The binder covered a patch of a phosphoesterase where exposed strands, rich in hydrophobic side chains, ran between a helix and some acidic loops. Every structure and every effect on binding described here was predicted by computer, and none was measured.

Target sequence: MKIGIVSDTHMMIKNMEKTIPYLKECDLIIHAGDNFTDSRYIHSMTNVGIIAVKGNCDFDAVEEEVVFEVANKTIFLCHGDKYGVKYGTNMLEKKATEVDADIVIFGHTHTPFREIKDGVLYINPGSTSLPRGVSYKSFVIMDIEEDDIKIEEIRI

Starting binder, a 92-residue minibinder: MAASLSGFSFPYFVFNKKKVREYVAAYIKKTGKTLEELIEELAEKIVANLDKSKKKKKFSLNDFMVYQWARNNSKLWKELERLVKEKLKERQ

In silico complex, binder last:
């Protein structure tokens, strides 16, 4: 199962275009918000199914977070703004326990993040458009084979 | 179509109609379930998530595909609505 993970795309079409060759090869795309409507553009260009949440800059009538299962993994997806992710992952960790998450995907900081804490994988793909704390724009390709999870950061 | 089922709001997702049909058809072939059985299973998961006194059930990728199909088919959507209402009554 190959999953593309993007966040904080901020309606920057030219930057999103650079992700399309990678994302069109995925089985699923996940968009962690800012901006929610960019998920429609990415879907139109890839024809790959997408699950998305709204971010703090979004006003659409869609969910702020979702818990779902794919490839026998429980994923908690949110933007992160309501979990104080600028100040650490403590609130995400509490939620991850509450929902029995295997993987937590978030955005908001525009900063790539990848850590394992108590057996839970935390991923922020960074921003495809407006990076912070690093000099590069990024997104993630996650490959789940049985119980193995492989993460590749793609810099654009 | 109605935006919600008894106050339930499904997470946002998008798949084109052809991909939805192909995915659900492959899942039917793999499991031997009927579309009606998949709609009923989806209704049960929706009801479980509406019932604050019960453990919530997680939605799979197949559940998103079945939901998308029902949203694009008014007859299936009405059946989903009917099943959700019926199952809510049975749980109370």
């Amino acid at each position: 199962m190959k999953i593309g993970i993007v966040s904080d795309t901020h309606m920057m079409i030219k930057n999103m275009e650079k992700t399309i060759p990678y994302l069109k090869e995925c089985d699923l795309i996940i968009h962690a918000g800012d901006n929610f409507t960019d998920s429609r553009y990415i879907h139109s260009m890839t024809n790959v199914g997408i699950i998305a949440v709204k971010g703090n800059c979004d006003f659409d009538a869609v969910e702020e977070e979702v818990v779902f299962e794919v490839a026998n993994k429980t994923i908690f997806l949110c933007h992160g703004d309501k979990y104080g992710v600028k100040y650490g992952t403590n609130m995400l960790e509490k939620k991850a326990t509450e929902v029995d998450a295997d993987i937590v995907i978030f955005g908001h900081t525009h900063t790539p993040f990848r850590e394992i804490k108590d057996g839970v994988l935390y991923i922020n793909p960074g921003s495809t458009s407006l990076p912070r704390g690093v000099s590069y724009k990024s997104f993630v390709i996650m490959d789940i084979e049985e119980d193995d999870i492989k993460i590749e950061e793609i810099r654009i | 179509m109605a935006a919600s089922l008894s106050g339930f709001s499904f997470p946002y997702f998008v798949f084109n109609k052809k991909k939805v049909r192909e995915y659900v058809a492959a899942y039917i072939k793999k499991t031997g379930k009927t579309l009606e059985e998949l709609i009923e299973e989806l209704a049960e998961k929706i009801v479980a998530n509406l019932d604050k006194s019960k453990k919530k059930k997680k939605f799979s990728l197949n559940d998103f595909m079945v939901y998308q199909w029902a949203r694009n088919n008014s007859k299936l959507w009405k059946e989903l609505e009917r099943l959700v209402k019926e199952k809510l009554k049975e749980r109370q």

In the starting model, the binder's Y12, F13 and V14 formed a short strand beside target residues I50 to A52, while its K58 and F59 lay along target E69. Each mutant was made from, and compared with, the parent sequence, meaning the best binder up to that point.

F13S+F64A was flagged for a predicted loss of affinity. Both binder phenylalanines had rested on target I51, and F64 also touched target F68. The mutant had no reliable docked position, plausibly because the small replacements left this hydrophobic patch uncovered.

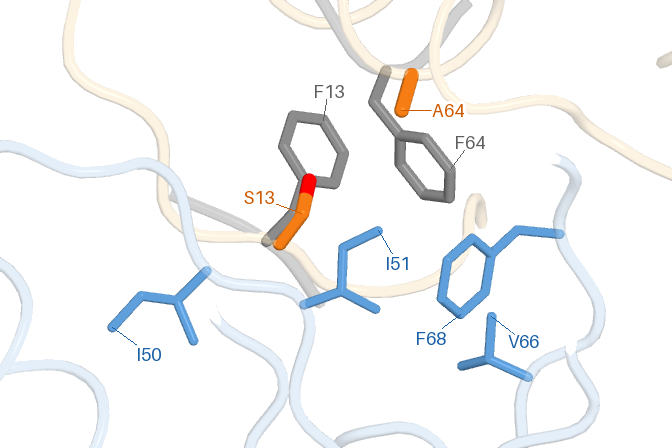
F13S+F64A near target I50, I51, V66 and F68, with old side chains in gray, new ones in orange and target residues in blue. Dashes in these pictures mark polar contacts in a single prediction; only those that persist from model to model count as bonds in the text.

P11K+F64K gave a looser predicted binder than the parent sequence. The binder's P11 had sat against target V66, and its F64 against target I51 and F68. Charged lysines are unlikely partners for such greasy surfaces, and no convincing complex emerged.

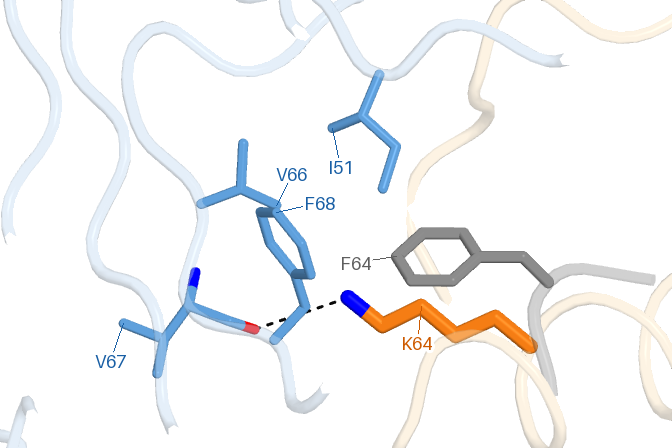
F64K beside target I51, V66, V67 and F68.

With F59M+L61F, predicted binding dropped. Binder F59 had made a backbone hydrogen bond with target E69, while binder L61 only grazed target L28 and E69. The mutant could not be placed reliably, and the old contacts did not reveal why.

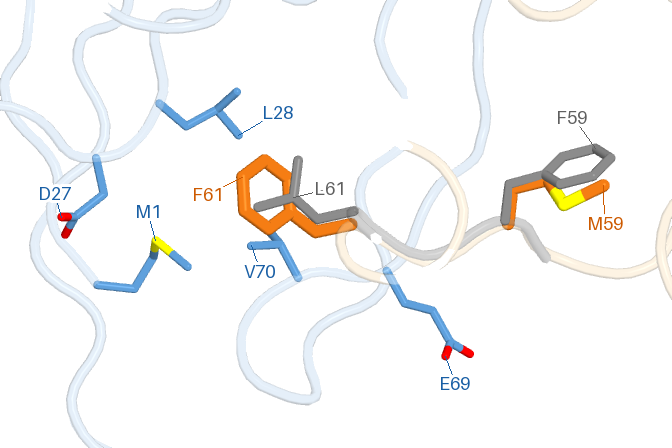
F59M+L61F among target M1, L28, E69 and V70.

F10A registered as making little difference to predicted affinity. The phenylalanine had no consistent target contact, so its ring seemed dispensable. The alanine brushed target E63, and binder F15 lost its contact with target L28. The mutation was not kept.

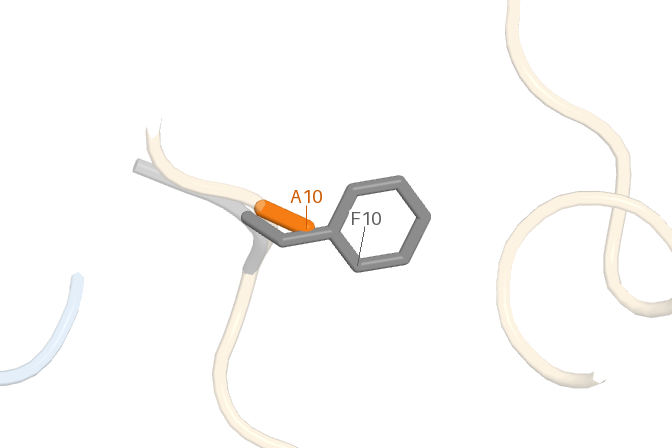
F10A, with no target residue close enough to be drawn.

Y12D+F59M was expected to bind more loosely than the parent sequence. Binder Y12 had nestled against target F36, A52 and V62, where a short, charged aspartate would be a poor substitute. The docking became uncertain, though the change at binder F59, beside target E69, could also have contributed.

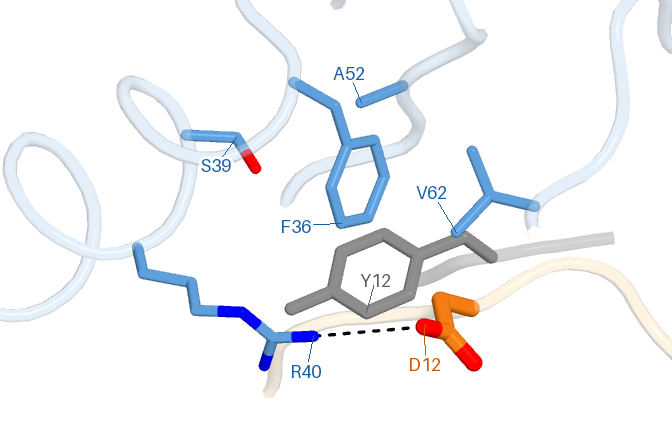
Y12D facing target F36, S39, R40, A52 and V62.

Modelled binding fell with F13W+K19R+K58R, and no dependable pose remained. Binder F13 had touched target I51, binder K19 had skimmed target N47, and binder K58 had hydrogen-bonded to target T74 and the backbone of target V99. Each mutation preserved the chemical class but added bulk, so fit may have mattered.

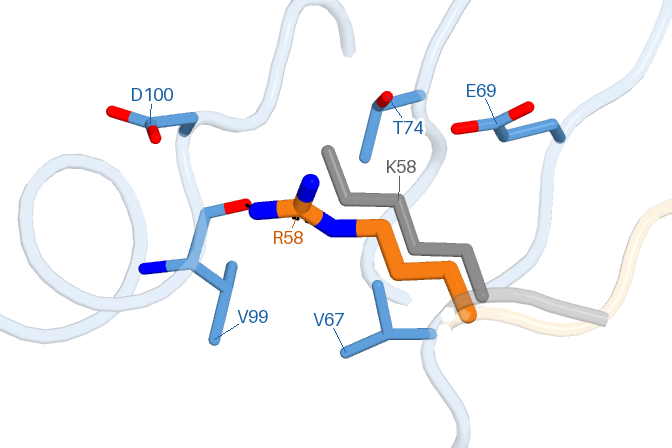
K58R near target E69, T74, V99 and D100.

S9P+N16L+K58E came up as a predicted affinity loss, with its placement unresolved. Binder S9 had no regular partner, and binder N16 had hydrogen-bonded to target N47. K58E put a negative charge near target E69, making repulsion one possible explanation.

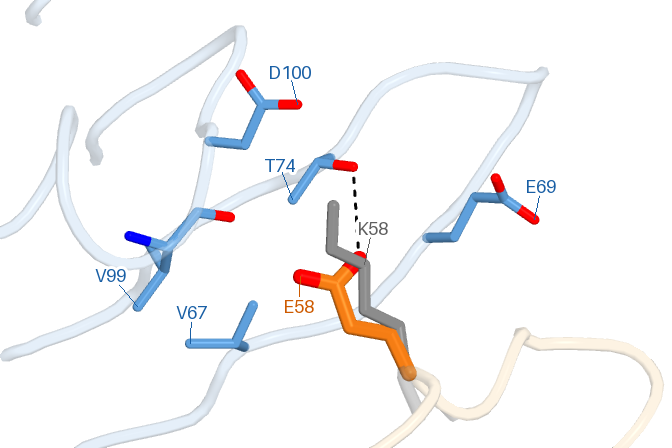
K58E near target E69, T74, V99 and D100.

S9R+K19R+L61F produced a weaker binder in the prediction. All three original residues had touched the target lightly at most, yet the mutant found no trustworthy pose. The contacts left this result unexplained.

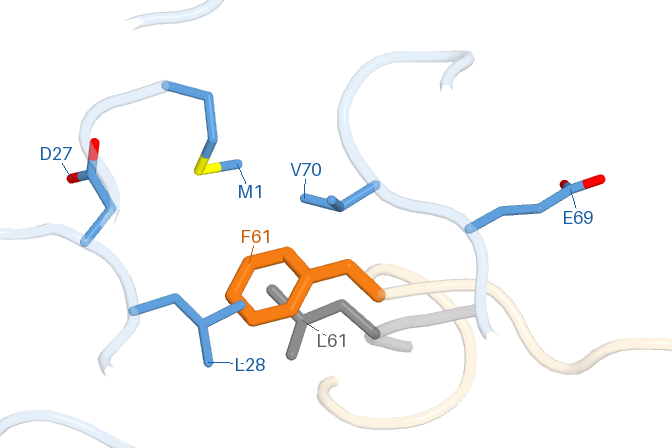
L61F beside target M1, L28, E69 and V70.

Given F10W+Y12I+F15L, computed binding declined. Binder F10 had been free of lasting contacts, but Y12 had covered target F36, A52 and V62, and F15 had lain on target L28 and G49. The complex became doubtful, perhaps because the smaller side chains at 12 and 15 covered less surface.

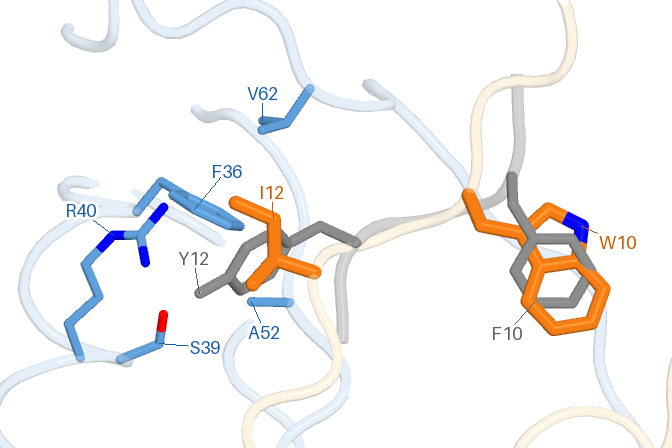
F10W+Y12I near target F36, R40, A52 and V62.

F59G on its own signalled lower predicted affinity and left no credible pose. Glycine could in principle have kept the backbone hydrogen bond to target E69. The ring therefore seemed to matter, possibly by steadying a binder loop that glycine would make more flexible.

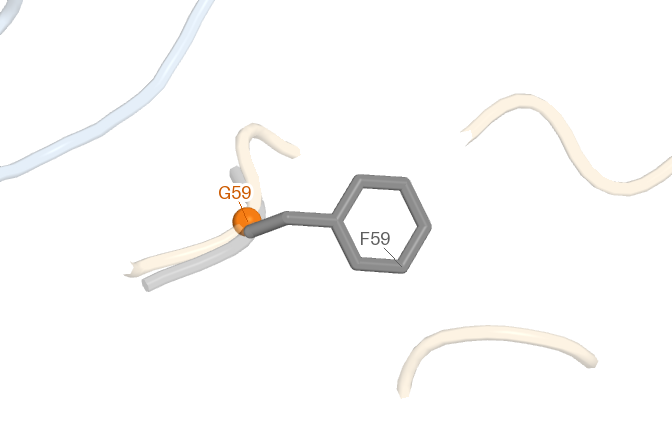
F59G, with no target residue near enough to be shown.

N16P made a far tighter predicted binder than the parent sequence. The asparagine's hydrogen bond to target N47 gave way to proline packing against both target H43 and N47. Proline also restricts the backbone, and may have held the end of the binder strand in a suitable shape. This mutant became the parent sequence.

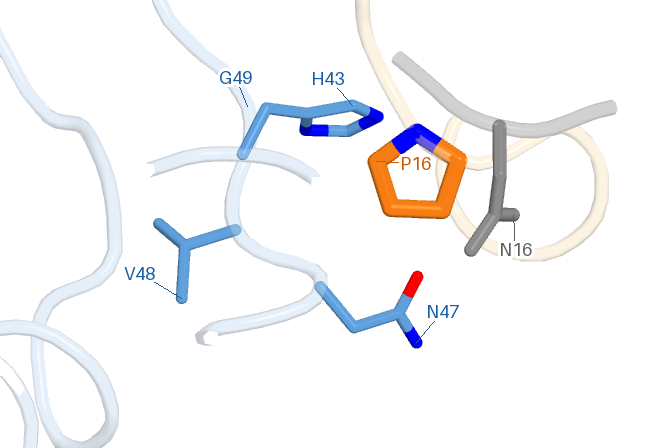
N16P beside target H43, N47, V48 and G49.

Predicted binding rose with F10A+V14I, and both mutations were kept. Where the phenylalanine had grazed target E63, the alanine formed a backbone hydrogen bond with it. The isoleucine retained the valine's contact with target H43 and its backbone bond to target I50.

Nearby, binder S9 and P11 settled against target E63, and binder Y12 reached target S39. Further away, binder K58 stopped packing against target T74, and binder L61 lost a backbone bond to target E69. F10A had been neutral alone, but that was before N16P, so neither mutation could take sole credit.

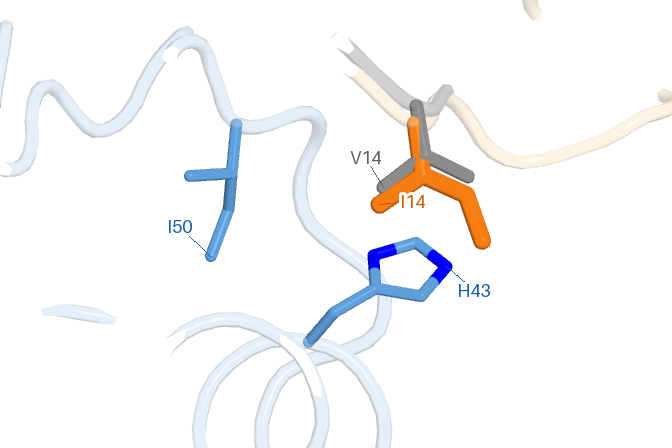
V14I next to target H43 and I50.

I14Y+K58E was flagged for a large loss of predicted affinity, with no stable placement. Tyrosine may have been too bulky for the isoleucine's spot against target H43. Binder K58 had by then formed a salt bridge with target E69, alongside its hydrogen bond to target T74, and glutamate would turn that attraction into repulsion.

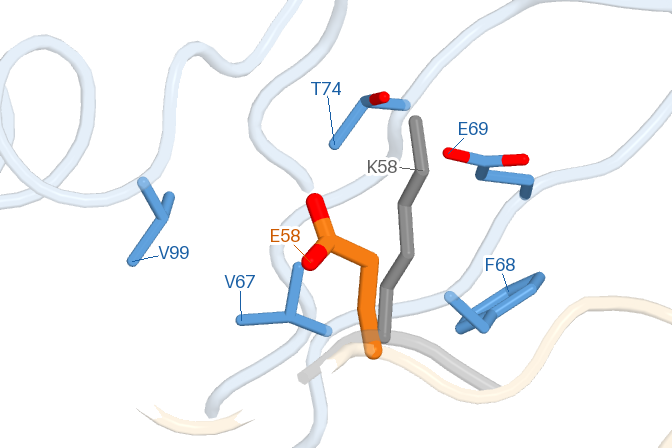
K58E beside target V67, F68, E69, T74 and V99.

K55I+F59H+L61V was modelled as a much looser binder, and its docking was unreliable. Binder K55 had formed a salt bridge with target D100, which isoleucine could not do. Binder F59 had made backbone bonds with target V67 and E69, and binder L61 had leaned on target L28 and V70. Disturbing any of these could have been costly.

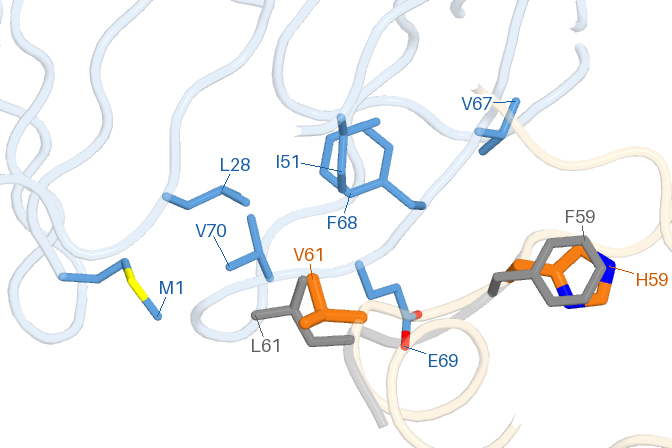
F59H+L61V near target L28, V67, F68, E69 and V70.

With S9P alone, predicted binding increased, and the mutation was carried forward. The serine had touched target E63, whereas the proline lay against the hydrophobic target V66. Binder A10 gained contacts with target E63, and binder P11 shifted from there to target I51, although binder F15 left target L28 and binder K58 left target V67. A stiffer loop may have helped. The earlier loss with S9P+N16L+K58E thus probably reflected the other mutations or the different parent sequence.

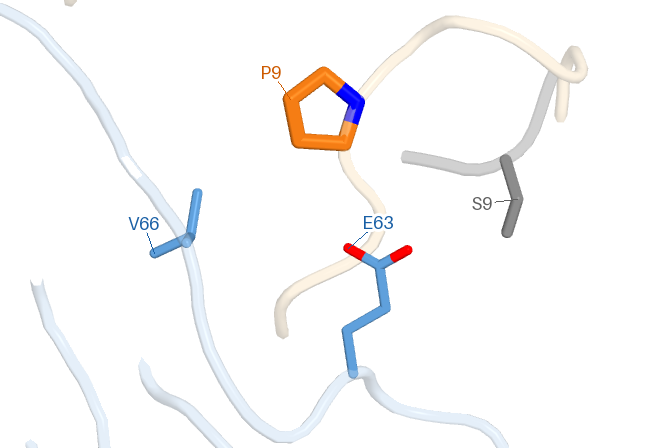
S9P near target E63 and V66, with the old binder laid onto the new pose.

K19E+K56L+F59Y yielded a tighter predicted binder and became the parent sequence. Neither lysine had held a consistent contact. The new glutamate only brushed target G49, but the leucine packed against target E65 and V67. The tyrosine kept the backbone bond to target E69, added one to target V67 and rested on target V66.

Meanwhile, binder P9 moved from target V66 to E63, and binder A10 traded some contact with target E63 for a backbone bond to target A61. Extra hydrophobic coverage was a plausible source of the gain, though no mutation was tested separately.

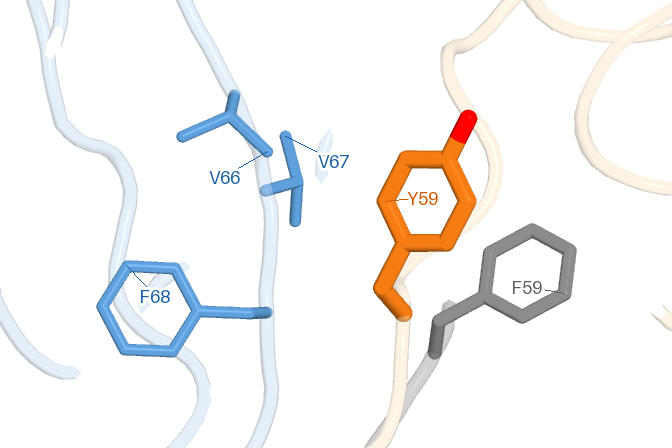
F59Y beside target V66, V67 and F68.

The best design overall carried S9P+F10A+V14I+N16P+K19E+K56L+F59Y. It had a confidently modelled interface and was predicted to bind far better than the starting binder.

Final binder: MAASLSGFPAPYFIFPKKEVREYVAAYIKKTGKTLEELIEELAEKIVANLDKSKKLKKYSLNDFMVYQWARNNSKLWKELERLVKEKLKERQ

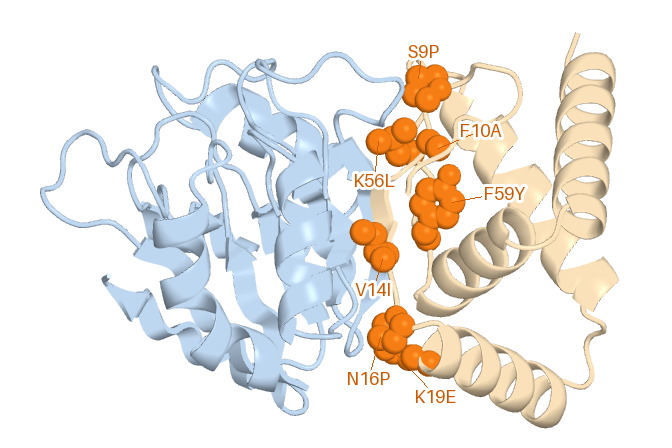
The whole final complex, with the target in pale blue, the binder in pale orange and side chains that differ from the start as orange spheres.

The predictions favored a binder that paired its backbone with the target in two stretches: binder residues 10 to 14 along target A61, E63, A52 and I50, and binder residue 59 along target V67 and E69. Aromatic side chains covered the surface around these bonds, with binder Y12 on target F36 and V62, binder F13, F15 and F64 around target I51, and binder Y59 on target V66.

Prolines at binder positions 9 and 16 had the clearest support, each improving predicted binding as a single mutation. The best design also had a small residue at 10, aliphatic residues at 14, 56 and 61, and lysines at 52, 55 and 58 near target E63, D100 and E69, respectively.

The predictions argued against glycine at binder position 59. More tentatively, since these mutations came in combinations, they disfavored small or charged replacements for the interface aromatics, a bulky ring at 14, and a negative charge at 58.